# Nanobody mutations against a Yersinia head decoration protein

The target is a head decoration protein from the Yersinia pseudotuberculosis complex.

Target sequence: MATYTEPKHIGDLLLVEVKPGWTKDRGTVVAGLNLILGTVLARVAGKYQPLDVSGISSAKKAIGILAHNIDTTNGERPAVIIARGAAVFTSALTWPTGITEAQKSTALTELETLGIITREAI

Starting nanobody, numbered sequentially along the chain: QVQLAESGGGLVQPGGSLRLSCSASGGLFDYRVMGWYRQAPGKQRELVASIGTVNKEKTNYADSVKGRFTISRDNVEKRVYLEMNNLKPEDTAVYYCNAKFGSNNYWGQGTQVTVSS

Co-folded model of the target and the binder:
Amino acid sequence: MATYTEPKHIGDLLLVEVKPGWTKDRGTVVAGLNLILGTVLARVAGKYQPLDVSGISSAKKAIGILAHNIDTTNGERPAVIIARGAAVFTSALTWPTGITEAQKSTALTELETLGIITREAI
Amino acid sequence: QVQLAESGGGLVQPGGSLRLSCSASGGLFDYRVMGWYRQAPGKQRELVASIGTVNKEKTNYADSVKGRFTISRDNVEKRVYLEMNNLKPEDTAVYYCNAKFGSNNYWGQGTQVTVSS
């Protein structure tokens, strides 16, 4: 049997949305990136980018999760960010290459302080 | 900050091959759209190929190089490659690696490719 992988959908990531108008923010993703739903984000100088464990302190802080795919090749674009009041599946999160388990744990704790908890498929 | 460095240029005969390499520094390489551009004397810089990271099959090529050039990337080593086959005199140019990030375009110093009999 061939293995078939569907593109991720919001239902693969977002288990609980406490309140639709509150859980999600709109924000700007910086230019030059190709990101998928479930990307763990940091916010640097008011704009969103993927968590960068080698970056400056604001770039290392997890502050949200990207709610859809986005292509910013041709310029910065608005995006929908899961910012609070949510439960998400841990398996749907996207992490940078080379991130350690300790760094993931730190990021998950940072998300939890914002009211974004993670769940295994229980 | 993104820093880019190209290598692999040189002089080749028509029909020859070269492989360009671009090393990249700075974070977020996994997520950056990367490109190769070229500029021949007296011409504007033009896109040769680009590659995304979300979908490895999401590559774009200039019509003039389709079937002859292949762009690829290595996220562990943070490198982008351009394999150039069946080179023609009109491929002669300075080749630049490119990344966009935020409001900035980042370019390497360029590497000269010369295709001459």

All structures and outcomes here are model predictions, not experimental results.

## R32K

Here's what R32K does in the model: it leaves affinity about unchanged. The binder's Arg32, in CDR1, only grazes target Gly32 and Leu33, and lysine keeps the charge but makes no lasting contact. With so little at stake, the swap may matter little, although neighboring contacts rearrange. The starting design remains the baseline.

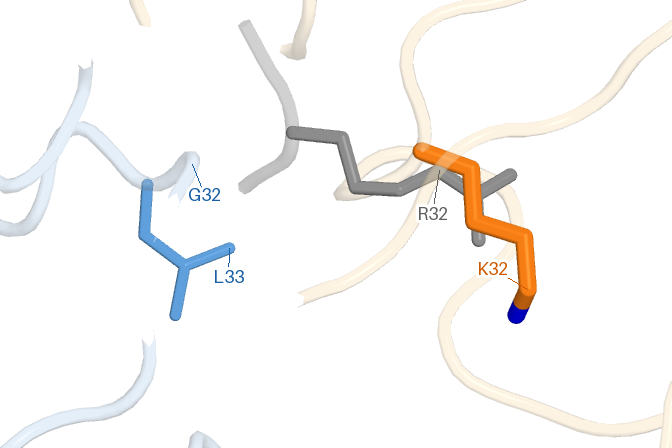
R32K is shown near target Gly32 and Leu33, with the old side chain in gray, the new one in orange and target residues in blue. Throughout, dashed lines are the polar contacts of just the one model drawn; the text counts only contacts that most of the models share.

## Y31H + V54Q

In silico, Y31H + V54Q should sharply lower affinity. The binder's Tyr31 lies against target Leu35, Pro50 and Pro96 and forms a backbone hydrogen bond with Asn34, while its Val54, in CDR2, touches target Asn34, Leu35 and Ile36. The candidate has no reliable placement. Both replacements are more polar, which may suit this largely hydrophobic surface poorly, but their effects cannot be separated.

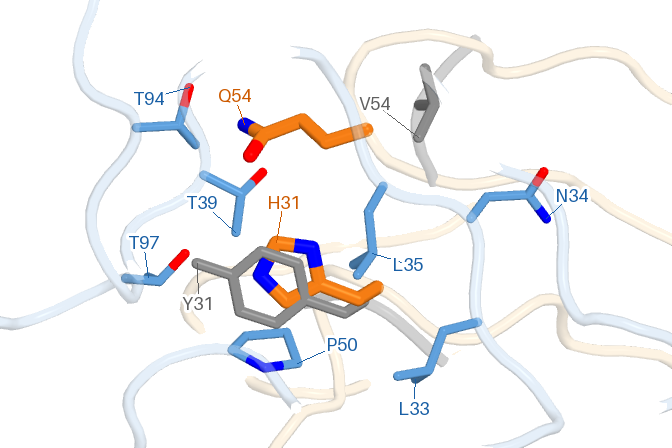
Y31H + V54Q is shown with target Asn34, Leu35 and Pro50.

## Y31R

Y31R renders the modelled binder far less sticky, and the complex can no longer be placed with confidence. Arginine replaces an aromatic ring with a flexible, charged chain, plausibly a poor partner for the target's leucine and prolines.

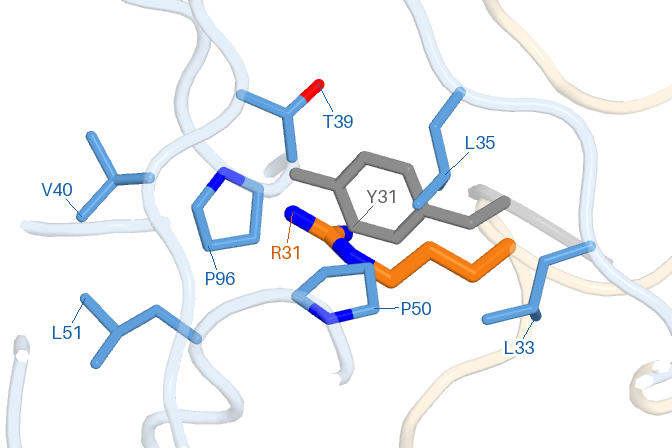
Y31R, laid onto the baseline pose, is shown with target Leu35, Pro50 and Pro96.

## L28R

Let's talk about L28R. It is predicted to hurt binding badly. The binder's Leu28, in CDR1, rests against target Gln49, Pro50 and Asp52. Arginine might in principle pair with that aspartate, yet no dependable pose emerges, suggesting that nonpolar contact matters more here.

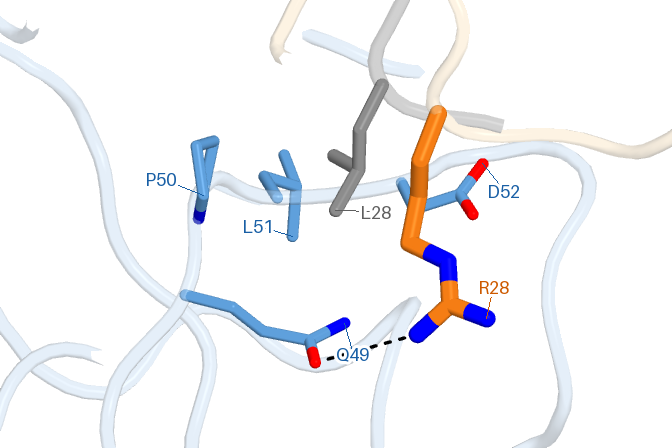
L28R is shown with target Gln49, Pro50 and Asp52.

## G27I + Y31E

All told, the G27I + Y31E variant is expected to bind much more weakly. The binder's Gly27 only brushes target Asp52 and Ser54, and the candidate's position is uncertain. Isoleucine could restrict CDR1, or glutamate could bring unwelcome charge to the hydrophobic site of Tyr31.

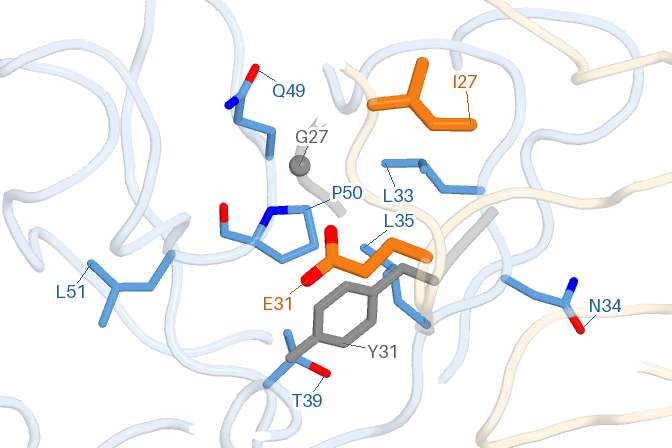
G27I + Y31E, laid onto the baseline pose, is shown with target Leu35, Gln49 and Pro50.

## D30L + V54I

I'd call D30L + V54I a heavy loser for predicted binding. The binder's Asp30 hydrogen-bonds to target Thr97, including its backbone, which a leucine side chain cannot do. Isoleucine also adds bulk at binder position 54. No convincing pose results, and either mutation could be responsible.

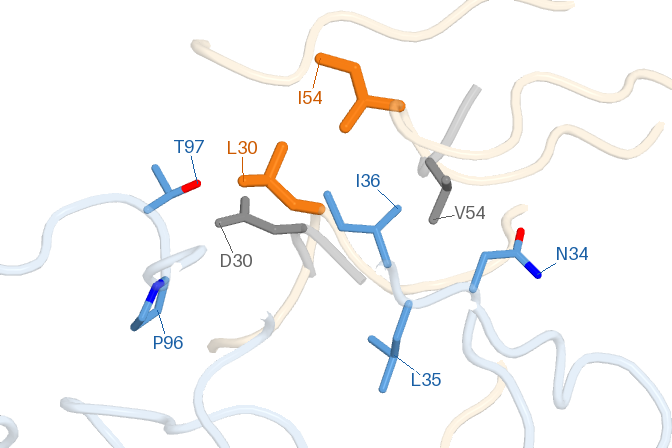
D30L + V54I is shown with target Leu35, Ile36 and Thr97.

## V33S

Here's what V33S does to this binder: it lowers predicted affinity. The binder's Val33 nestles against target Gly32, Leu33, Asn34 and Thr73, with a backbone hydrogen bond to Gly32. Serine holds none of these steadily, and the backbone bond from binder Gly102 to target Ala31 also disappears. Valine's nonpolar bulk probably helps seat the loop.

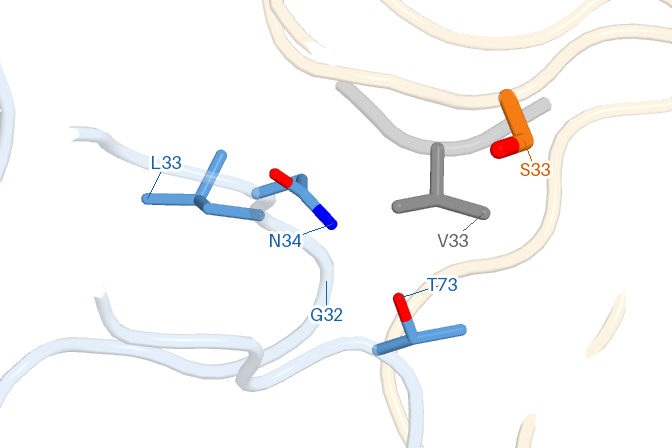
V33S is shown with target Gly32, Leu33, Asn34 and Thr73.

## D30Q + F101H

In silico, D30Q + F101H should greatly reduce affinity. Glutamine is longer than the binder's Asp30 and uncharged, so it may miss the hydrogen bonds to target Thr97. Histidine is more polar than the binder's Phe101, which leans from CDR3 onto target Val30 and Leu33. With no trustworthy pose, neither explanation can be singled out.

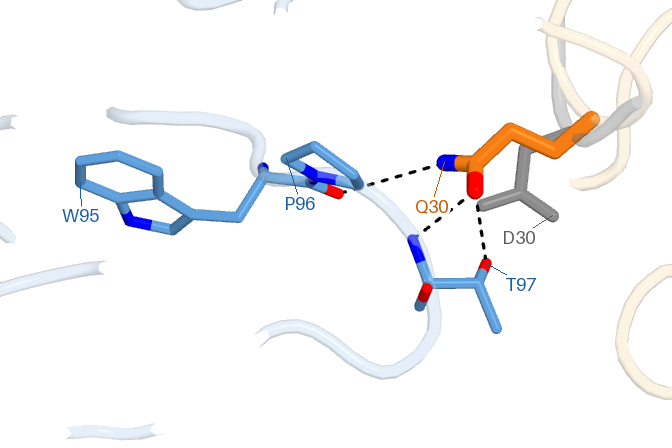
D30Q is shown with target Trp95, Pro96 and Thr97.

## L28V + V54I

L28V + V54I makes the binder much less sticky in the prediction, with no well-defined docking. Both mutations preserve hydrophobicity, so shape is the likelier issue. Valine shortens the reach toward target Pro50, while isoleucine may crowd target Leu35 and Ile36.

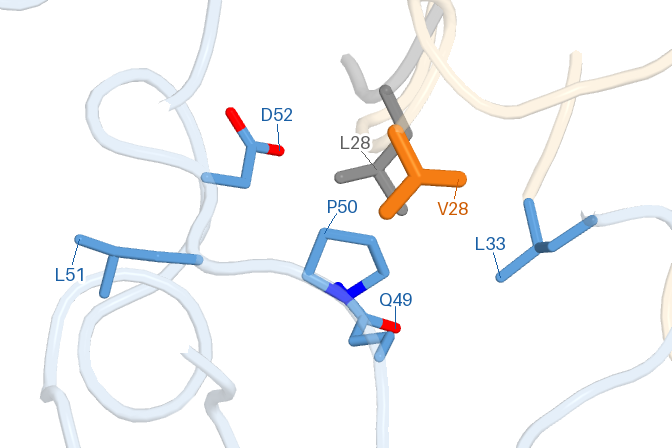
L28V is shown with target Gln49, Pro50 and Asp52.

## L28I + R32L

Let's talk about L28I + R32L. It is expected to weaken binding severely. Isoleucine moves the branch of binder residue 28 nearer the backbone, and leucine removes the charge at binder position 32. The model cannot settle on a pose, and the earlier contacts do not reveal which change matters.

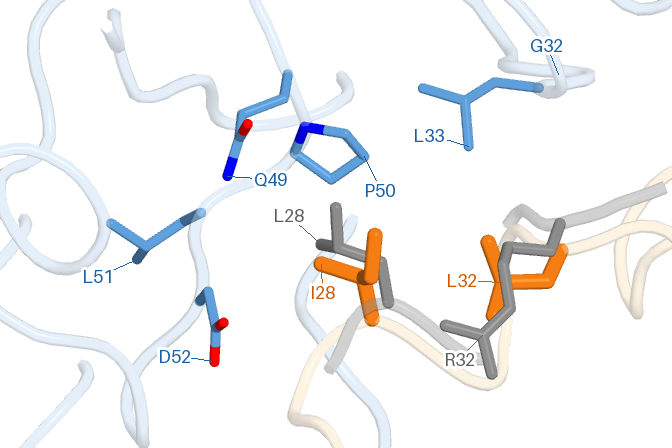
L28I + R32L is shown with target Gly32, Leu33, Gln49 and Pro50.

## V33I + G102F

All told, the V33I + G102F variant binds far more weakly in the model. The binder's Val33 and Gly102 come close enough to form backbone hydrogen bonds with target Gly32 and Ala31, respectively. Larger side chains could obstruct either approach, though the candidate yields no reliable structure to check.

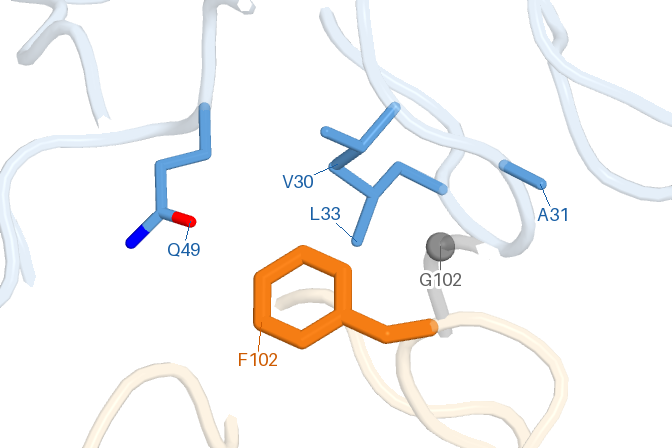
G102F is shown with target Val30, Ala31 and Leu33.

## Y31F

I'd call Y31F a major loser for computed binding. Phenylalanine keeps the ring that faces target Leu35, Pro50 and Pro96, yet confidence in the pose collapses. The missing hydroxyl has no identified hydrogen bond to the target, so the contacts leave this unexplained. Aromatic character alone seems insufficient.

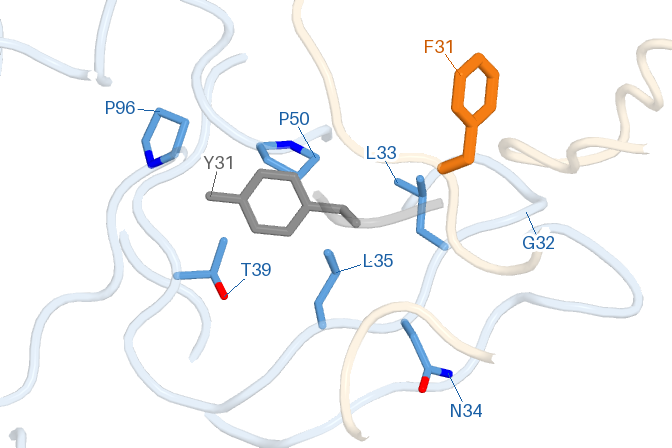
Y31F, laid onto the baseline pose, is shown with target Leu35, Pro50 and Pro96.

## L28P + T53S

Here's what L28P + T53S does: it keeps predicted affinity about the same. The binder's Pro28 still touches target Pro50 but gives up Gln49 and Asp52. In CDR2, Thr53 only skims target Asn34, whereas Ser53 sits against it and hydrogen-bonds to its backbone. The gain may offset the loss. The baseline is still the starting design.

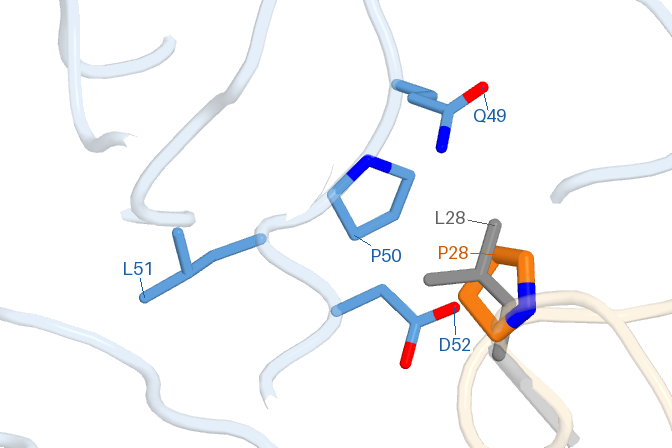
L28P + T53S is shown around the proline, with target Gln49, Pro50 and Asp52.

## K100P

In silico, K100P should raise affinity substantially. The binder's Lys100, in CDR3, has only glancing contact with target Ala31, Gly32, Thr73 and Asn74. Proline settles against Thr73, and the pose shifts.

Binder Leu28 and Tyr31 now reach target Leu33, and binder Arg32 hydrogen-bonds to the backbone of target Gly32. In exchange, binder Tyr31 leaves target Pro96, and binder Val33 loses its bond to Gly32 and its contact with Thr73. Proline may stiffen CDR3 in a favorable shape while removing a charge with no clear partner. This candidate becomes the baseline.

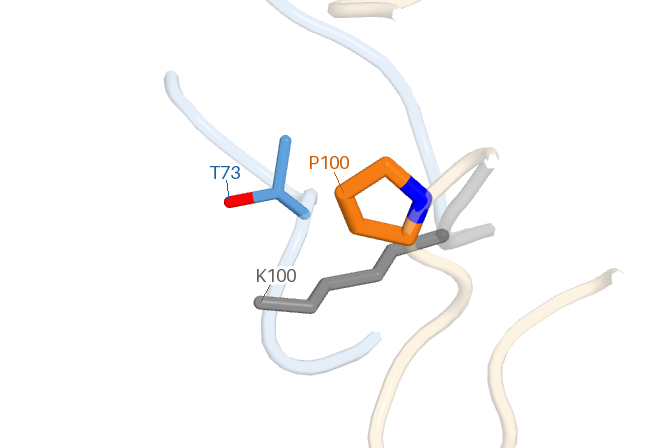
K100P is shown with target Thr73, with the previous binder laid onto the new pose.

## R32P

R32P leaves the binder far less sticky in the model, without a credible pose. In the new baseline, the binder's Arg32 hydrogen-bonds to target Gly32 and lies along Leu33. Proline has no hydrogen bond donor and constrains the backbone, so it may both break that link and distort CDR1.

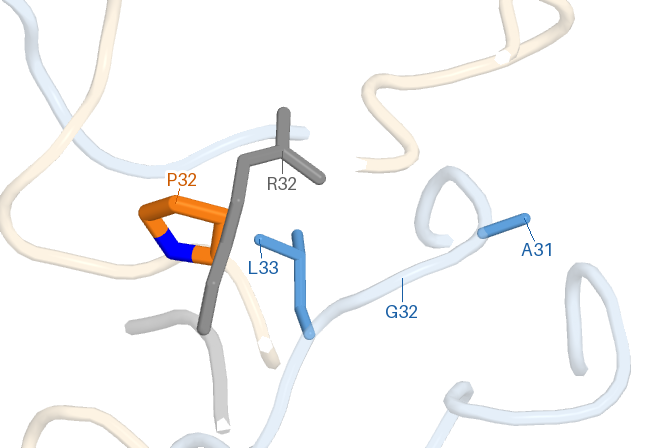
R32P is shown with target Ala31, Gly32 and Leu33.

## Y31W + N55F

Let's talk about Y31W + N55F. It is predicted to help binding. The binder's Trp31 retains tyrosine's contacts with target Leu33, Leu35 and Pro50 and the backbone bond to Asn34, then extends to Thr39, Thr94, Trp95 and Pro96. In CDR2, Phe55 keeps asparagine's contact with target Ile36 and adds Thr94. Binder Val33 also regains target Thr73.

The larger rings probably cover this mostly nonpolar surface more fully, though neither can take the credit alone. Both join K100P in the baseline.

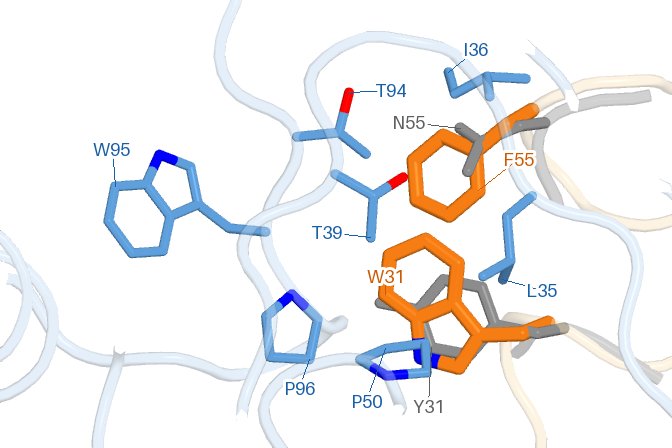
Y31W + N55F is shown with target Leu35, Ile36, Pro50, Thr94, Trp95 and Pro96.

## G102E + S103H

All told, the G102E + S103H variant is predicted to bind much more weakly. In this baseline, the binder's Gly102 forms a backbone hydrogen bond with target Thr73, and Ser103 lightly touches Asn74. Glu102 loses the bond and only grazes target Ala31, His103 finds no stable partner, and binder Phe101 slips off Ala31. This CDR3 segment may need small residues, though the two mutations are not separated.

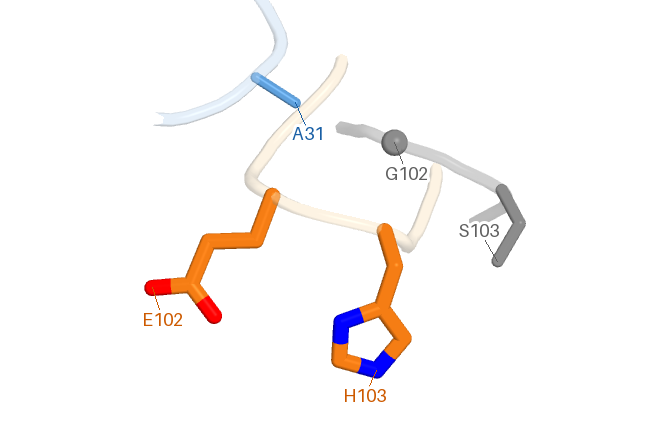
G102E + S103H is shown with target Ala31, with the baseline binder laid onto the candidate's pose.

## W31S + F55T

I'd call W31S + F55T a loser for predicted binding. The binder's Ser31 keeps only target Leu33 and the backbone bond to Asn34, while Thr55 holds Ile36 but loses Thr94. Binder Val33 also parts from target Thr73, and framework Asn75 from target Thr97. The pose survives, but the lost coverage supports the value of the two rings together. The baseline stands.

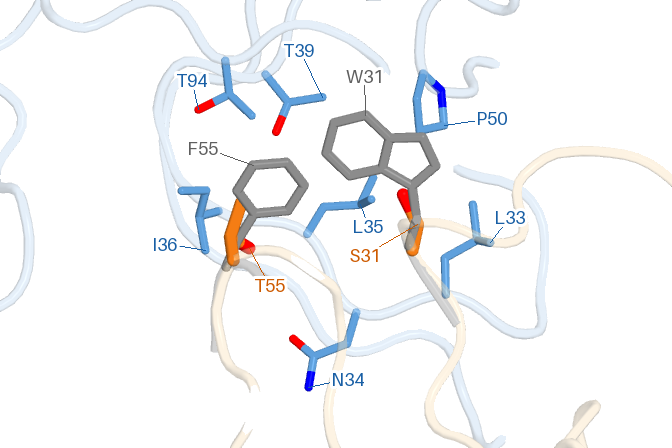
W31S + F55T is shown with target Leu33, Asn34, Ile36, Pro50 and Thr94.

## The final design

The best design carries Y31W + N55F + K100P. Its interface is modelled with confidence, and it is predicted to bind far better than the starting nanobody.

Final sequence: QVQLAESGGGLVQPGGSLRLSCSASGGLFDWRVMGWYRQAPGKQRELVASIGTVFKEKTNYADSVKGRFTISRDNVEKRVYLEMNNLKPEDTAVYYCNAPFGSNNYWGQGTQVTVSS

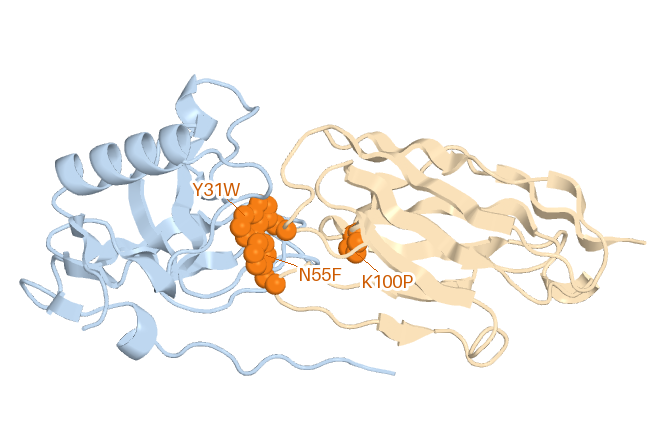
The final complex is shown with the target in pale blue, the binder in pale orange and the mutated side chains as orange spheres.

## What this target wants

The predictions favor large aromatic side chains at binder positions 31 and 55, taken as a pair. Trp31 spans the target surface from Leu33 and Leu35 to Pro50 and Pro96, while Phe55 covers Ile36 and Thr94. In CDR3, they favor proline at 100, the only improvement traced to a single mutation.

Around these, the modelled interface relies on nonpolar binder residues: Leu28 against target Pro50, Val33 against Thr73 and Phe101 against Ala31. Polar links complete it, from binder Asp30 to target Thr97, Arg32 to Gly32, Lys56 to Asn34, and the Gly102 backbone to Thr73.

The predictions disfavor arginine at binder position 28 or 31, phenylalanine at 31, proline at 32 and serine at 33. Replacing Asp30, Val54 or Gly102 also fares poorly, although only ever alongside another mutation. Even conservative swaps can upset the computed pose, so side-chain shape appears to matter here as well as hydrophobicity.